# Nanobody replacements against a bacterial orphan protein

The target is an orphan protein from bacteria, or possibly one domain of it.

Target sequence: MDLYYVNNNSQTTGEHEVHKNGCNFMPSNKAELGMHSTCSSAVQKAKNIYPNVDGCKFCIPNCHTR

Starting nanobody, numbered sequentially along the chain: EVQLVESGGGLVQTGGSLRLSCTASGSIVRFSPMGWYRQVPGTQYELVAGIFEGGRIKYEDSVKGRFTISRDNAKNTLYLQMNSLKPEDTGMYYCAGMDEETYDESWGQGTQVTVSS

The two are predicted to dock like this:
Amino acid sequence: MDLYYVNNNSQTTGEHEVHKNGCNFMPSNKAELGMHSTCSSAVQKAKNIYPNVDGCKFCIPNCHTR
Amino acid sequence: EVQLVESGGGLVQTGGSLRLSCTASGSIVRFSPMGWYRQVPGTQYELVAGIFEGGRIKYEDSVKGRFTISRDNAKNTLYLQMNSLKPEDTGMYYCAGMDEETYDESWGQGTQVTVSS
């Protein structure tokens, strides 16, 4: 179980990145996604907020698609 | 779009030194944070050394005193000086950064560092 966040700022692709607590690239402008056992669950929660999301390559590479 | 290219890896004996270079196709001053990660295949990426907001430098505990990160903005190059190398330093080393204005992440393809006993 880890705490997850989604960046409220989009990347140039229009995607908002999901991060796990402790990420070295954690944004300051973020929305809390709560506790999740997998990054896939956190990404799905983030899709309720933003239509285009992706996992951070650094902290959740298994959920990074680009 | 900024591209990152690592170089300087290789095979070296325990106690040896290597200097890694990461050359950017554009200005590296926009990256915050920017740094070096390493990975043994099948493991997670480990931050080795990074330059963060305000110029703050962070080192992984096991490399403190042996590795030095630096930037040369005129050459658009990030460096990692690695001294007193140990076998546990073996891995693929990546230069990585996040553009502070666009939040885009850039990674190099990596350079292999192998430290023999």

All structures and effects here come from comparing computer-predicted interfaces, and none is measured.

## Design 1: Pro33 to Lys

Replacing Pro33 with Lys in the nanobody's CDR1 loop improves predicted binding. The model cannot place the starting nanobody on the target with confidence, whereas here Lys33 rests against target Phe25. Lysine has a long hydrocarbon stem that can lie along an aromatic ring, which may help to settle the complex. This design becomes the parent, the best sequence so far and the one that receives the next replacements.

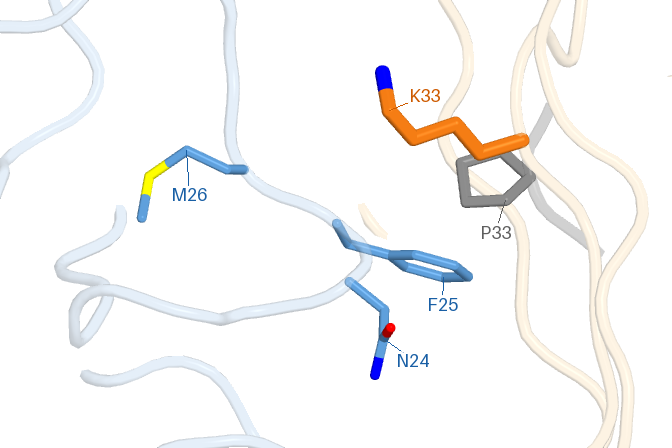
Pro33 to Lys near target Asn24, Phe25 and Met26, with the old side chain in gray, the new one in orange and target residues in blue. Here and below, any dashes link polar atoms that lie close in one sampled model; only those that persist from model to model count as bonds in the text.

## Design 2: Lys33 to His and Glu105 to Lys

With Lys33 to His in CDR1 and Glu105 to Lys in CDR3, predicted affinity decreases. In the parent, Lys33 touches target Phe25 and Glu105 lies against target Glu17, a like charge. Reversing that charge looks attractive on paper, yet the variant has no reliable placement. Either replacement could be responsible, and neither is kept.

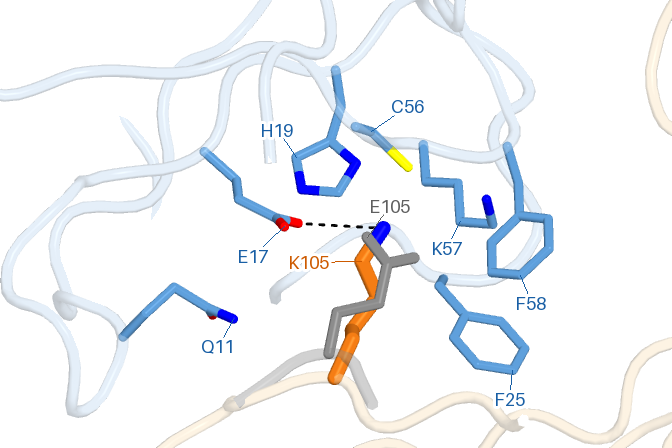
Glu105 to Lys, with target residues including Gln11, Glu17 and His19.

## Design 3: Lys33 to Asp

Lys33 to Asp, made alone, is expected to give a much weaker binder. The lysine's contact with target Phe25 gives way to an uncertain binding mode. Aspartate is short and negatively charged, so it is probably a poor partner for an aromatic face. The parent keeps Lys33.

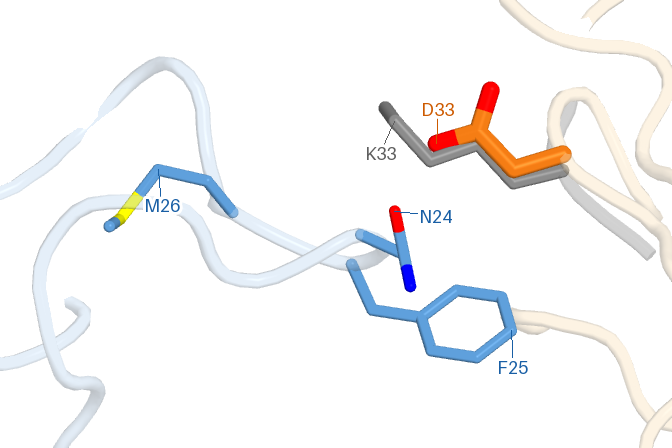
Lys33 to Asp beside target Asn24, Phe25 and Met26.

## Design 4: Ala96 to His

Changing Ala96 to His at the base of CDR3 sharply reduces predicted binding. The alanine's methyl group nestles against target Phe25 and Phe58, while the histidine variant cannot be docked with confidence. A bulky, polar ring may fit badly in this nonpolar spot, and the replacement is dropped.

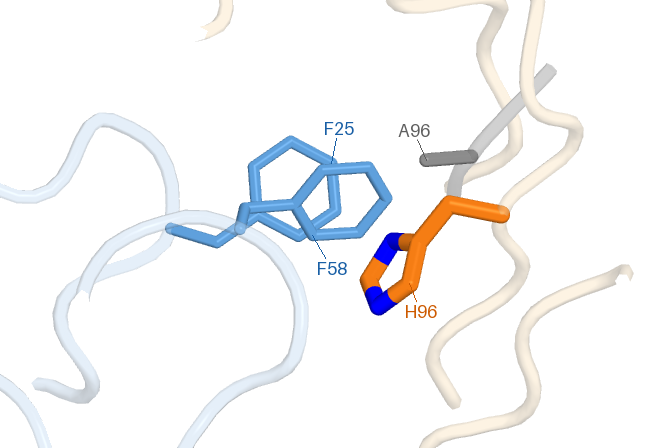
Ala96 to His with target Phe25 and Phe58.

## Design 5: Lys33 to Ala and Tyr103 to His

Predicted affinity decreases when Lys33 to Ala is combined with Tyr103 to His in CDR3. The parent uses these positions to touch target Phe25 and Asn9, respectively, and the variant has no well-defined orientation. Losing the lysine stem would fit the earlier results at position 33, but this pair cannot separate the two effects. The parent stands.

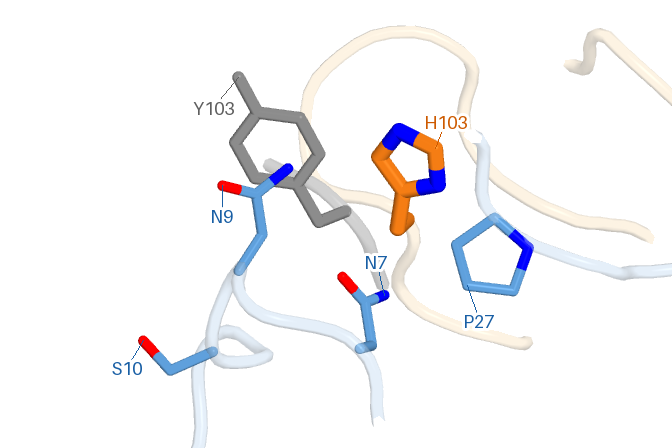
Tyr103 to His near target Asn7, Asn9, Ser10 and Pro27.

## Design 6: Tyr103 to Gly

Tyr103 to Gly greatly increases predicted affinity. The tyrosine leans on target Asn9, whereas the glycine only grazes Asn7, Asn9, Ser10 and Gln11. The new contacts appear elsewhere in CDR3: Met98 and Glu100 now lie against target Pro27, and Glu100 forms a hydrogen bond to the backbone of target Ser28.

Removing the tyrosine may let the loop settle in a way that serves its neighbors better. A replacement therefore has to be judged across the whole interface. This design is the new parent.

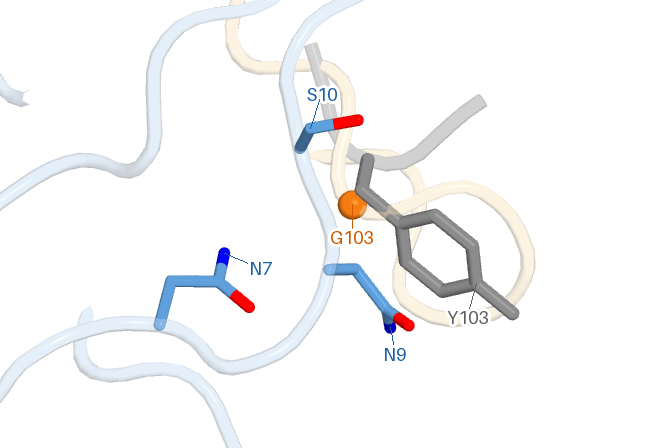
Tyr103 to Gly near target Asn7, Asn9 and Ser10.

## Design 7: Gly35 to Arg

Predicted binding is greatly reduced by Gly35 to Arg, at the end of CDR1. Glycine makes only glancing contact with target Phe25, and with arginine the model finds no dependable arrangement. A light contact need not mean spare room: a long, charged side chain may crowd the place where the target's ring sits. Gly35 stays.

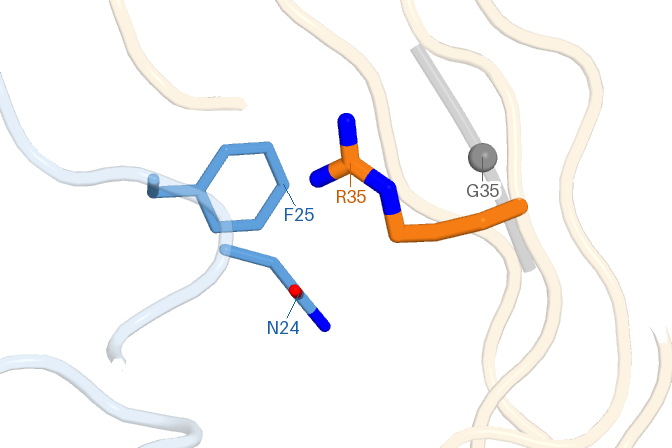
Gly35 to Arg beside target Asn24 and Phe25.

## Design 8: Glu105 to Asp

Shortening Glu105 to Asp decreases predicted affinity. In the current parent, Glu105 hydrogen-bonds to target His19, lies against target Gln11 and Glu17, and bonds to Gln11 through its own backbone. Aspartate keeps the backbone bond and the contact with the like-charged Glu17, but loses the His19 bond and the packing on Gln11. Farther away, nanobody Phe52 loses contact with target Phe25.

The charge is the same, so the glutamate's extra reach seems to matter. Glu105 is retained.

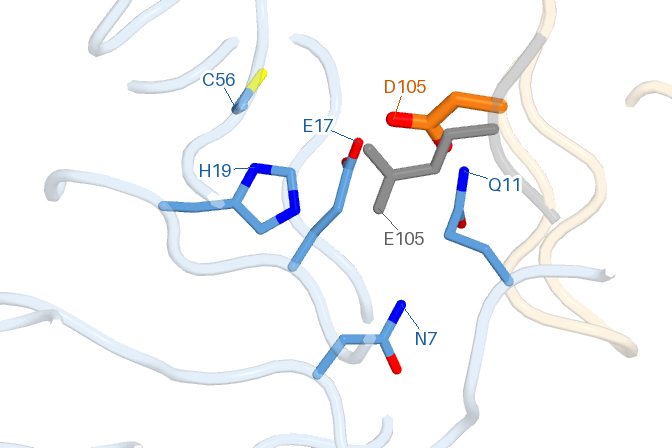
Glu105 to Asp among target residues including Gln11, Glu17 and His19.

## Design 9: Gly103 to His

Gly103 to His leaves predicted binding essentially unchanged. Unlike glycine, histidine both packs against target Asn9 and hydrogen-bonds to it. However, nanobody Glu100 loses its contact with target Pro27 and its hydrogen bonds to Ser28. The gains and losses appear to cancel, showing that this position can accept some bulk. The parent keeps its glycine.

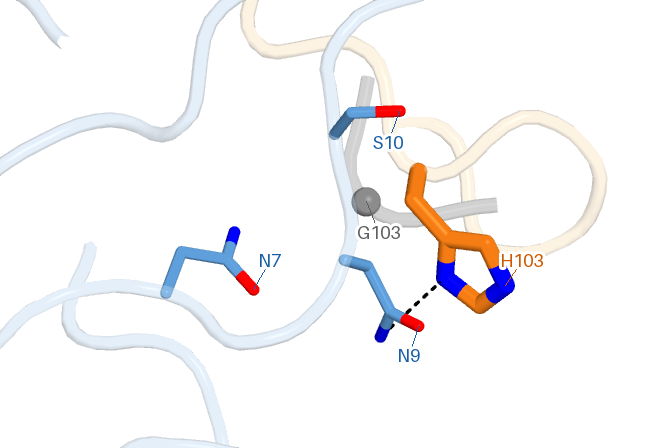
Gly103 to His near target Asn7, Asn9 and Ser10.

## Design 10: Gly103 to Asn

With Gly103 to Asn, the nanobody is expected to be a weaker binder. Asn103 touches target Asn7 and Pro27, and its backbone hydrogen-bonds to Asn7. Meanwhile, Glu100 loses target Pro27 and the bond to the Ser28 backbone, and Glu105 no longer packs against target Glu17. Here the local gains apparently fail to repay the losses along the loop, so the parent is unchanged.

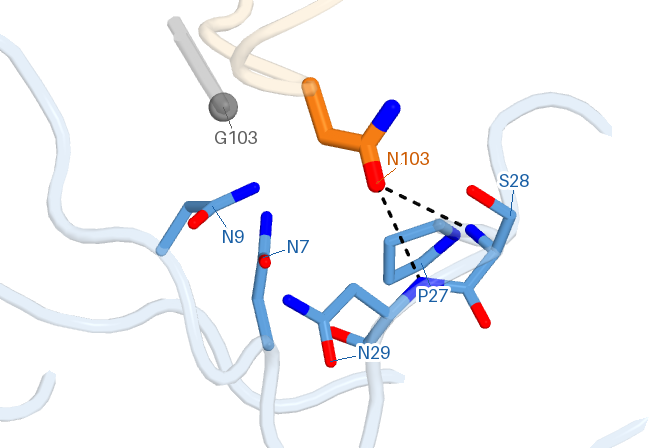
Gly103 to Asn with target residues including Asn7, Asn9 and Pro27.

## Design 11: Lys33 to Gly and Glu105 to Met

Pairing Lys33 to Gly with Glu105 to Met causes a large decrease in predicted affinity. Glycine has no stem to offer target Phe25. Methionine removes the like charge beside target Glu17, but cannot reproduce the glutamate's hydrogen bond to His19. The complex is no longer placed with confidence, and the loss cannot be assigned to either replacement. Both are discarded.

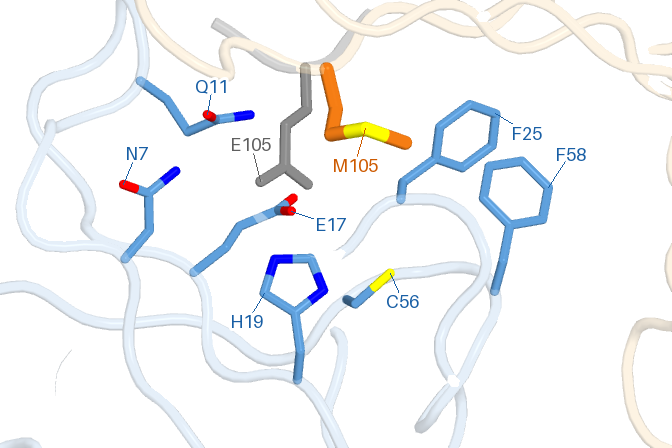
Glu105 to Met, with target residues including Gln11, Glu17 and His19.

## Design 12: Phe52 to Tyr

In CDR2, Phe52 to Tyr reduces predicted binding. Phenylalanine lies against target Asn24 and Phe25. Tyrosine, which differs only by a hydroxyl group, gives up that packing and hydrogen-bonds to the Asn24 backbone. The nonpolar fit seems to be worth more than the new bond, and Phe52 remains.

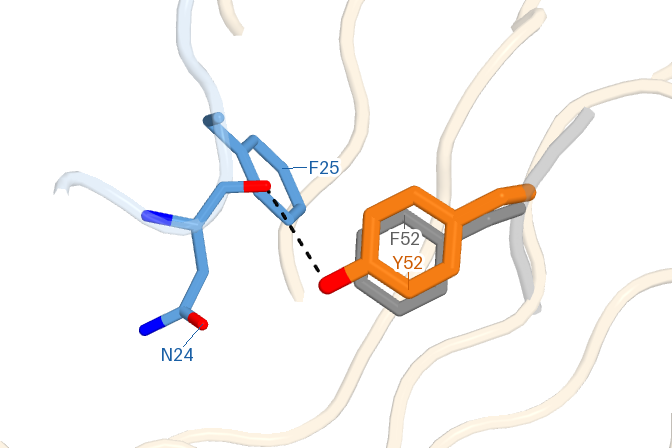
Phe52 to Tyr beside target Asn24 and Phe25.

## Design 13: Phe52 to Tyr and Gly103 to Arg

Phe52 to Tyr together with Gly103 to Arg is expected to make a much weaker binder. Tyr52 now only brushes target Asn24, while Arg103 rests on target Asn9. Lys33 also loses target Phe25, and Glu100 loses target Pro27. The drop is larger than with Tyr52 alone, which suggests that arginine adds a cost, at least in this combination. Neither is carried forward.

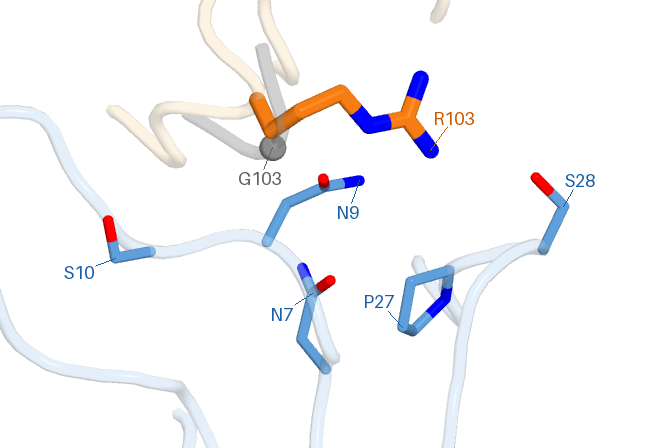
Gly103 to Arg with target residues including Asn9, Pro27 and Ser28.

## Design 14: Met98 to Trp and Glu105 to Gln

Predicted binding is strongly reduced with two CDR3 replacements, Met98 to Trp and Glu105 to Gln. The flexible methionine reaches both target Phe25 and Pro27, but the rigid tryptophan touches only Phe25. Gln105 keeps the backbone bond to target Gln11 while losing the His19 bond and the packing against Gln11 and Glu17. Both positions shed contacts, so both may contribute. The parent stays as it is.

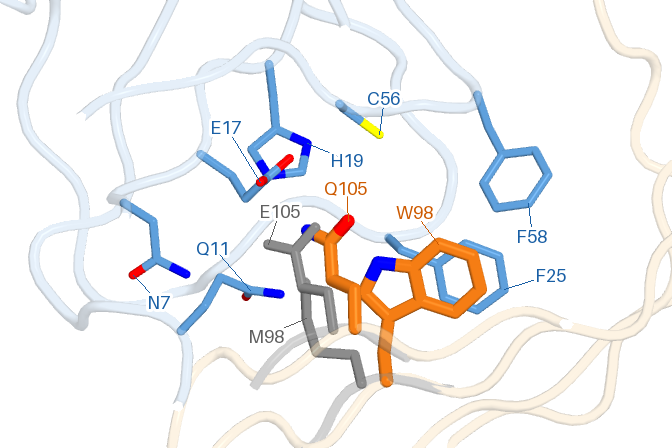
Glu105 to Gln and Met98 to Trp, with target residues including Gln11, Glu17, His19 and Phe25.

## Design 15: Gly97 to Pro and Asp104 to Gly

Gly97 to Pro and Asp104 to Gly, both in CDR3, markedly decrease predicted affinity. In the parent, Gly97 skims target Phe25, and Asp104 lies against target Thr12, hydrogen-bonding to its side chain and backbone. The variant's position on the target is uncertain. Proline restricts a backbone and glycine loosens it, so either could alter the loop's shape. The pair is set aside.

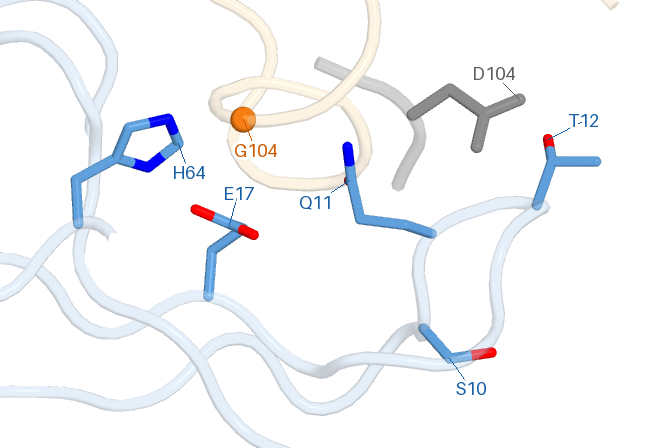
Asp104 to Gly near target Ser10, Gln11 and Thr12, with the variant laid onto the parent's pose.

## Design 16: Arg30 to Asp and Asp104 to Leu

Combining Arg30 to Asp in CDR1 with Asp104 to Leu increases predicted affinity. Position 30 has no lasting contact with the target in either form. Leu104 gives up the aspartate's hydrogen bonds to target Thr12 and only lightly touches Gln11 and Thr12. Next door, the backbone of Gly103 gains hydrogen bonds to target Asn7 and Gln11, although Phe52 loses target Phe25 and Glu100 loses target Pro27.

The new backbone bonds may outweigh these losses, but neither replacement can be credited alone. Both pass into the new parent.

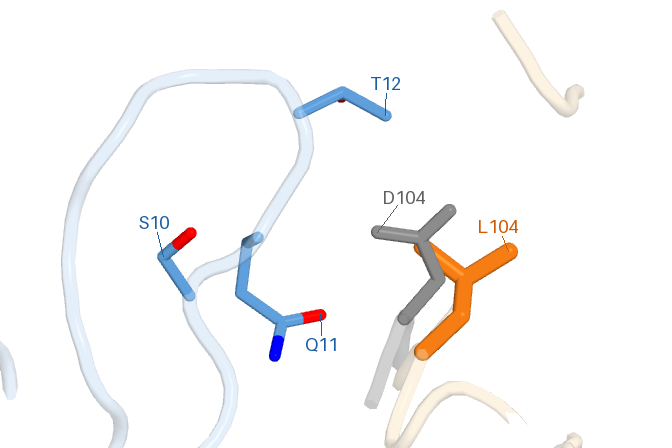
Asp104 to Leu near target Ser10, Gln11 and Thr12.

## Design 17: Gly103 to Glu and Glu105 to Trp

The nanobody carrying Gly103 to Glu and Glu105 to Trp is expected to be a far weaker binder. Glu103 trades the backbone bonds to target Asn7 and Gln11 for hydrogen bonds to Asn9, Ser28 and Asn29 and packing against Pro27 and Ser28. Trp105 keeps its backbone bond to target Gln11 and lies against Phe25, Cys56 and Phe58, but lacks the glutamate's bonds to Asn7 and His19. Thr102 gains a backbone bond to target Asn9, while Met98 loses target Met26 and Pro27 and Glu100 loses a bond to Ser28.

The new contacts seem to come at the expense of a better loop arrangement, and the parent is retained.

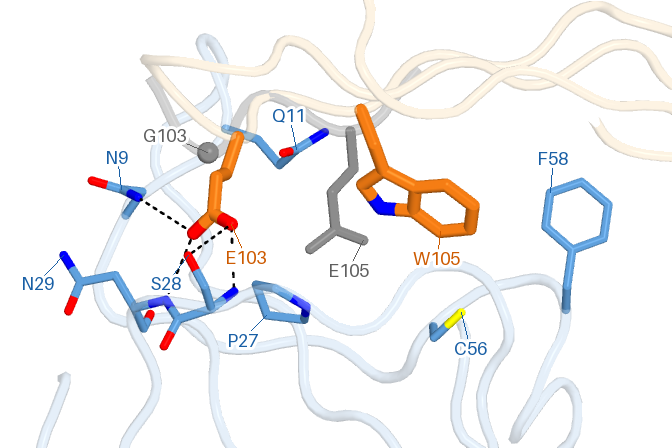
Glu105 to Trp and Gly103 to Glu, with target residues including Asn9, Ser28, Cys56 and Phe58.

## Design 18: Ala96 to Val and Asp99 to Ser

Predicted binding is improved by Ala96 to Val with Asp99 to Ser, both in CDR3. Valine touches target Phe25 and Phe58 just as alanine does, and position 99 makes no consistent target contact before or after. In the framework, Tyr37 gains a hydrogen bond to target Asn24. Valine may fill the nonpolar space more snugly without histidine's bulk and polarity, though its effect is not separated from that of the serine. Both replacements are kept.

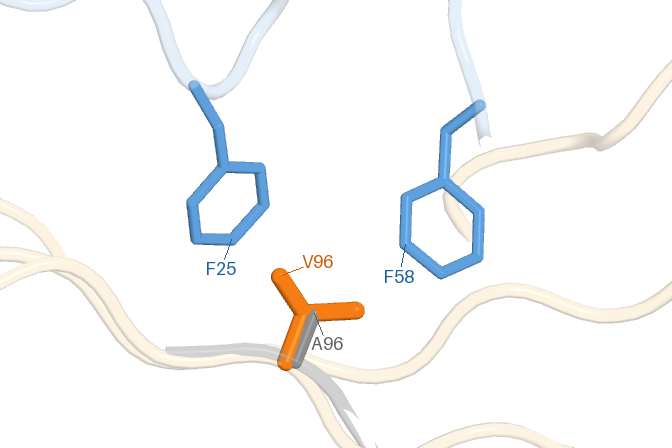
Ala96 to Val with target Phe25 and Phe58.

## The resulting nanobody

Design 18 is the best overall. It carries Arg30 to Asp, Pro33 to Lys, Ala96 to Val, Asp99 to Ser, Tyr103 to Gly and Asp104 to Leu. Its predicted binding is greatly improved over the start, and its interface is modelled with confidence.

Final sequence: EVQLVESGGGLVQTGGSLRLSCTASGSIVDFSKMGWYRQVPGTQYELVAGIFEGGRIKYEDSVKGRFTISRDNAKNTLYLQMNSLKPEDTGMYYCVGMSEETGLESWGQGTQVTVSS

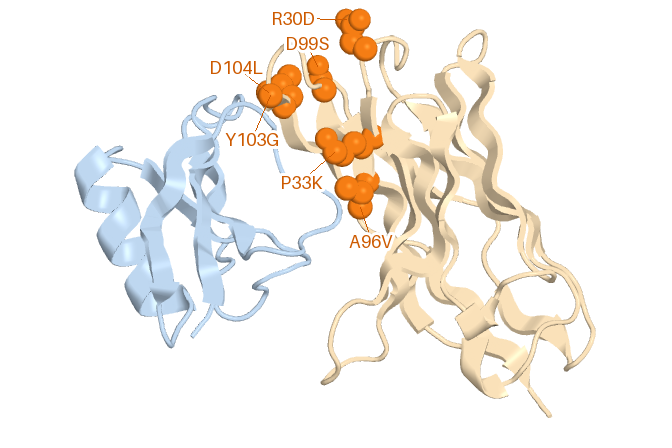
The whole final complex, with the target in pale blue, the nanobody in pale orange and side chains that differ from the start as orange spheres.

## What this target wants from a binder

The predictions favor close packing around target Phe25 and Phe58. On the nanobody, that means a small nonpolar residue at 96, a flexible methionine at 98, phenylalanine at 52 and glycine at 35. Lysine is preferred at 33, where it finally both touches Phe25 and hydrogen-bonds to the target's Met26 backbone. Framework residues Tyr37, Tyr45, Tyr94 and Trp107 all meet target Phe58, while Tyr37 and Lys58 hydrogen-bond to target Asn24, although none of these is varied here.

On the polar side, the predictions favor a CDR3 whose contacts work together. Glu100 bonds to target Ser28, the Gly103 backbone bonds to Asn7 and Gln11, and Leu104 rests on Gln11 and Thr12. Glu105 reaches target Asn7 and His19, and every design that replaces it fares worse despite the nearby like charge of Glu17, though only aspartate is tested alone.

The models argue against Asp at 33, Arg at 35, His at 96, Tyr at 52 and Asp at 105. At 103, histidine is tolerated, but tyrosine and asparagine fall short of glycine. Above all, they discourage adding a local contact at the expense of those the rest of the loop already makes.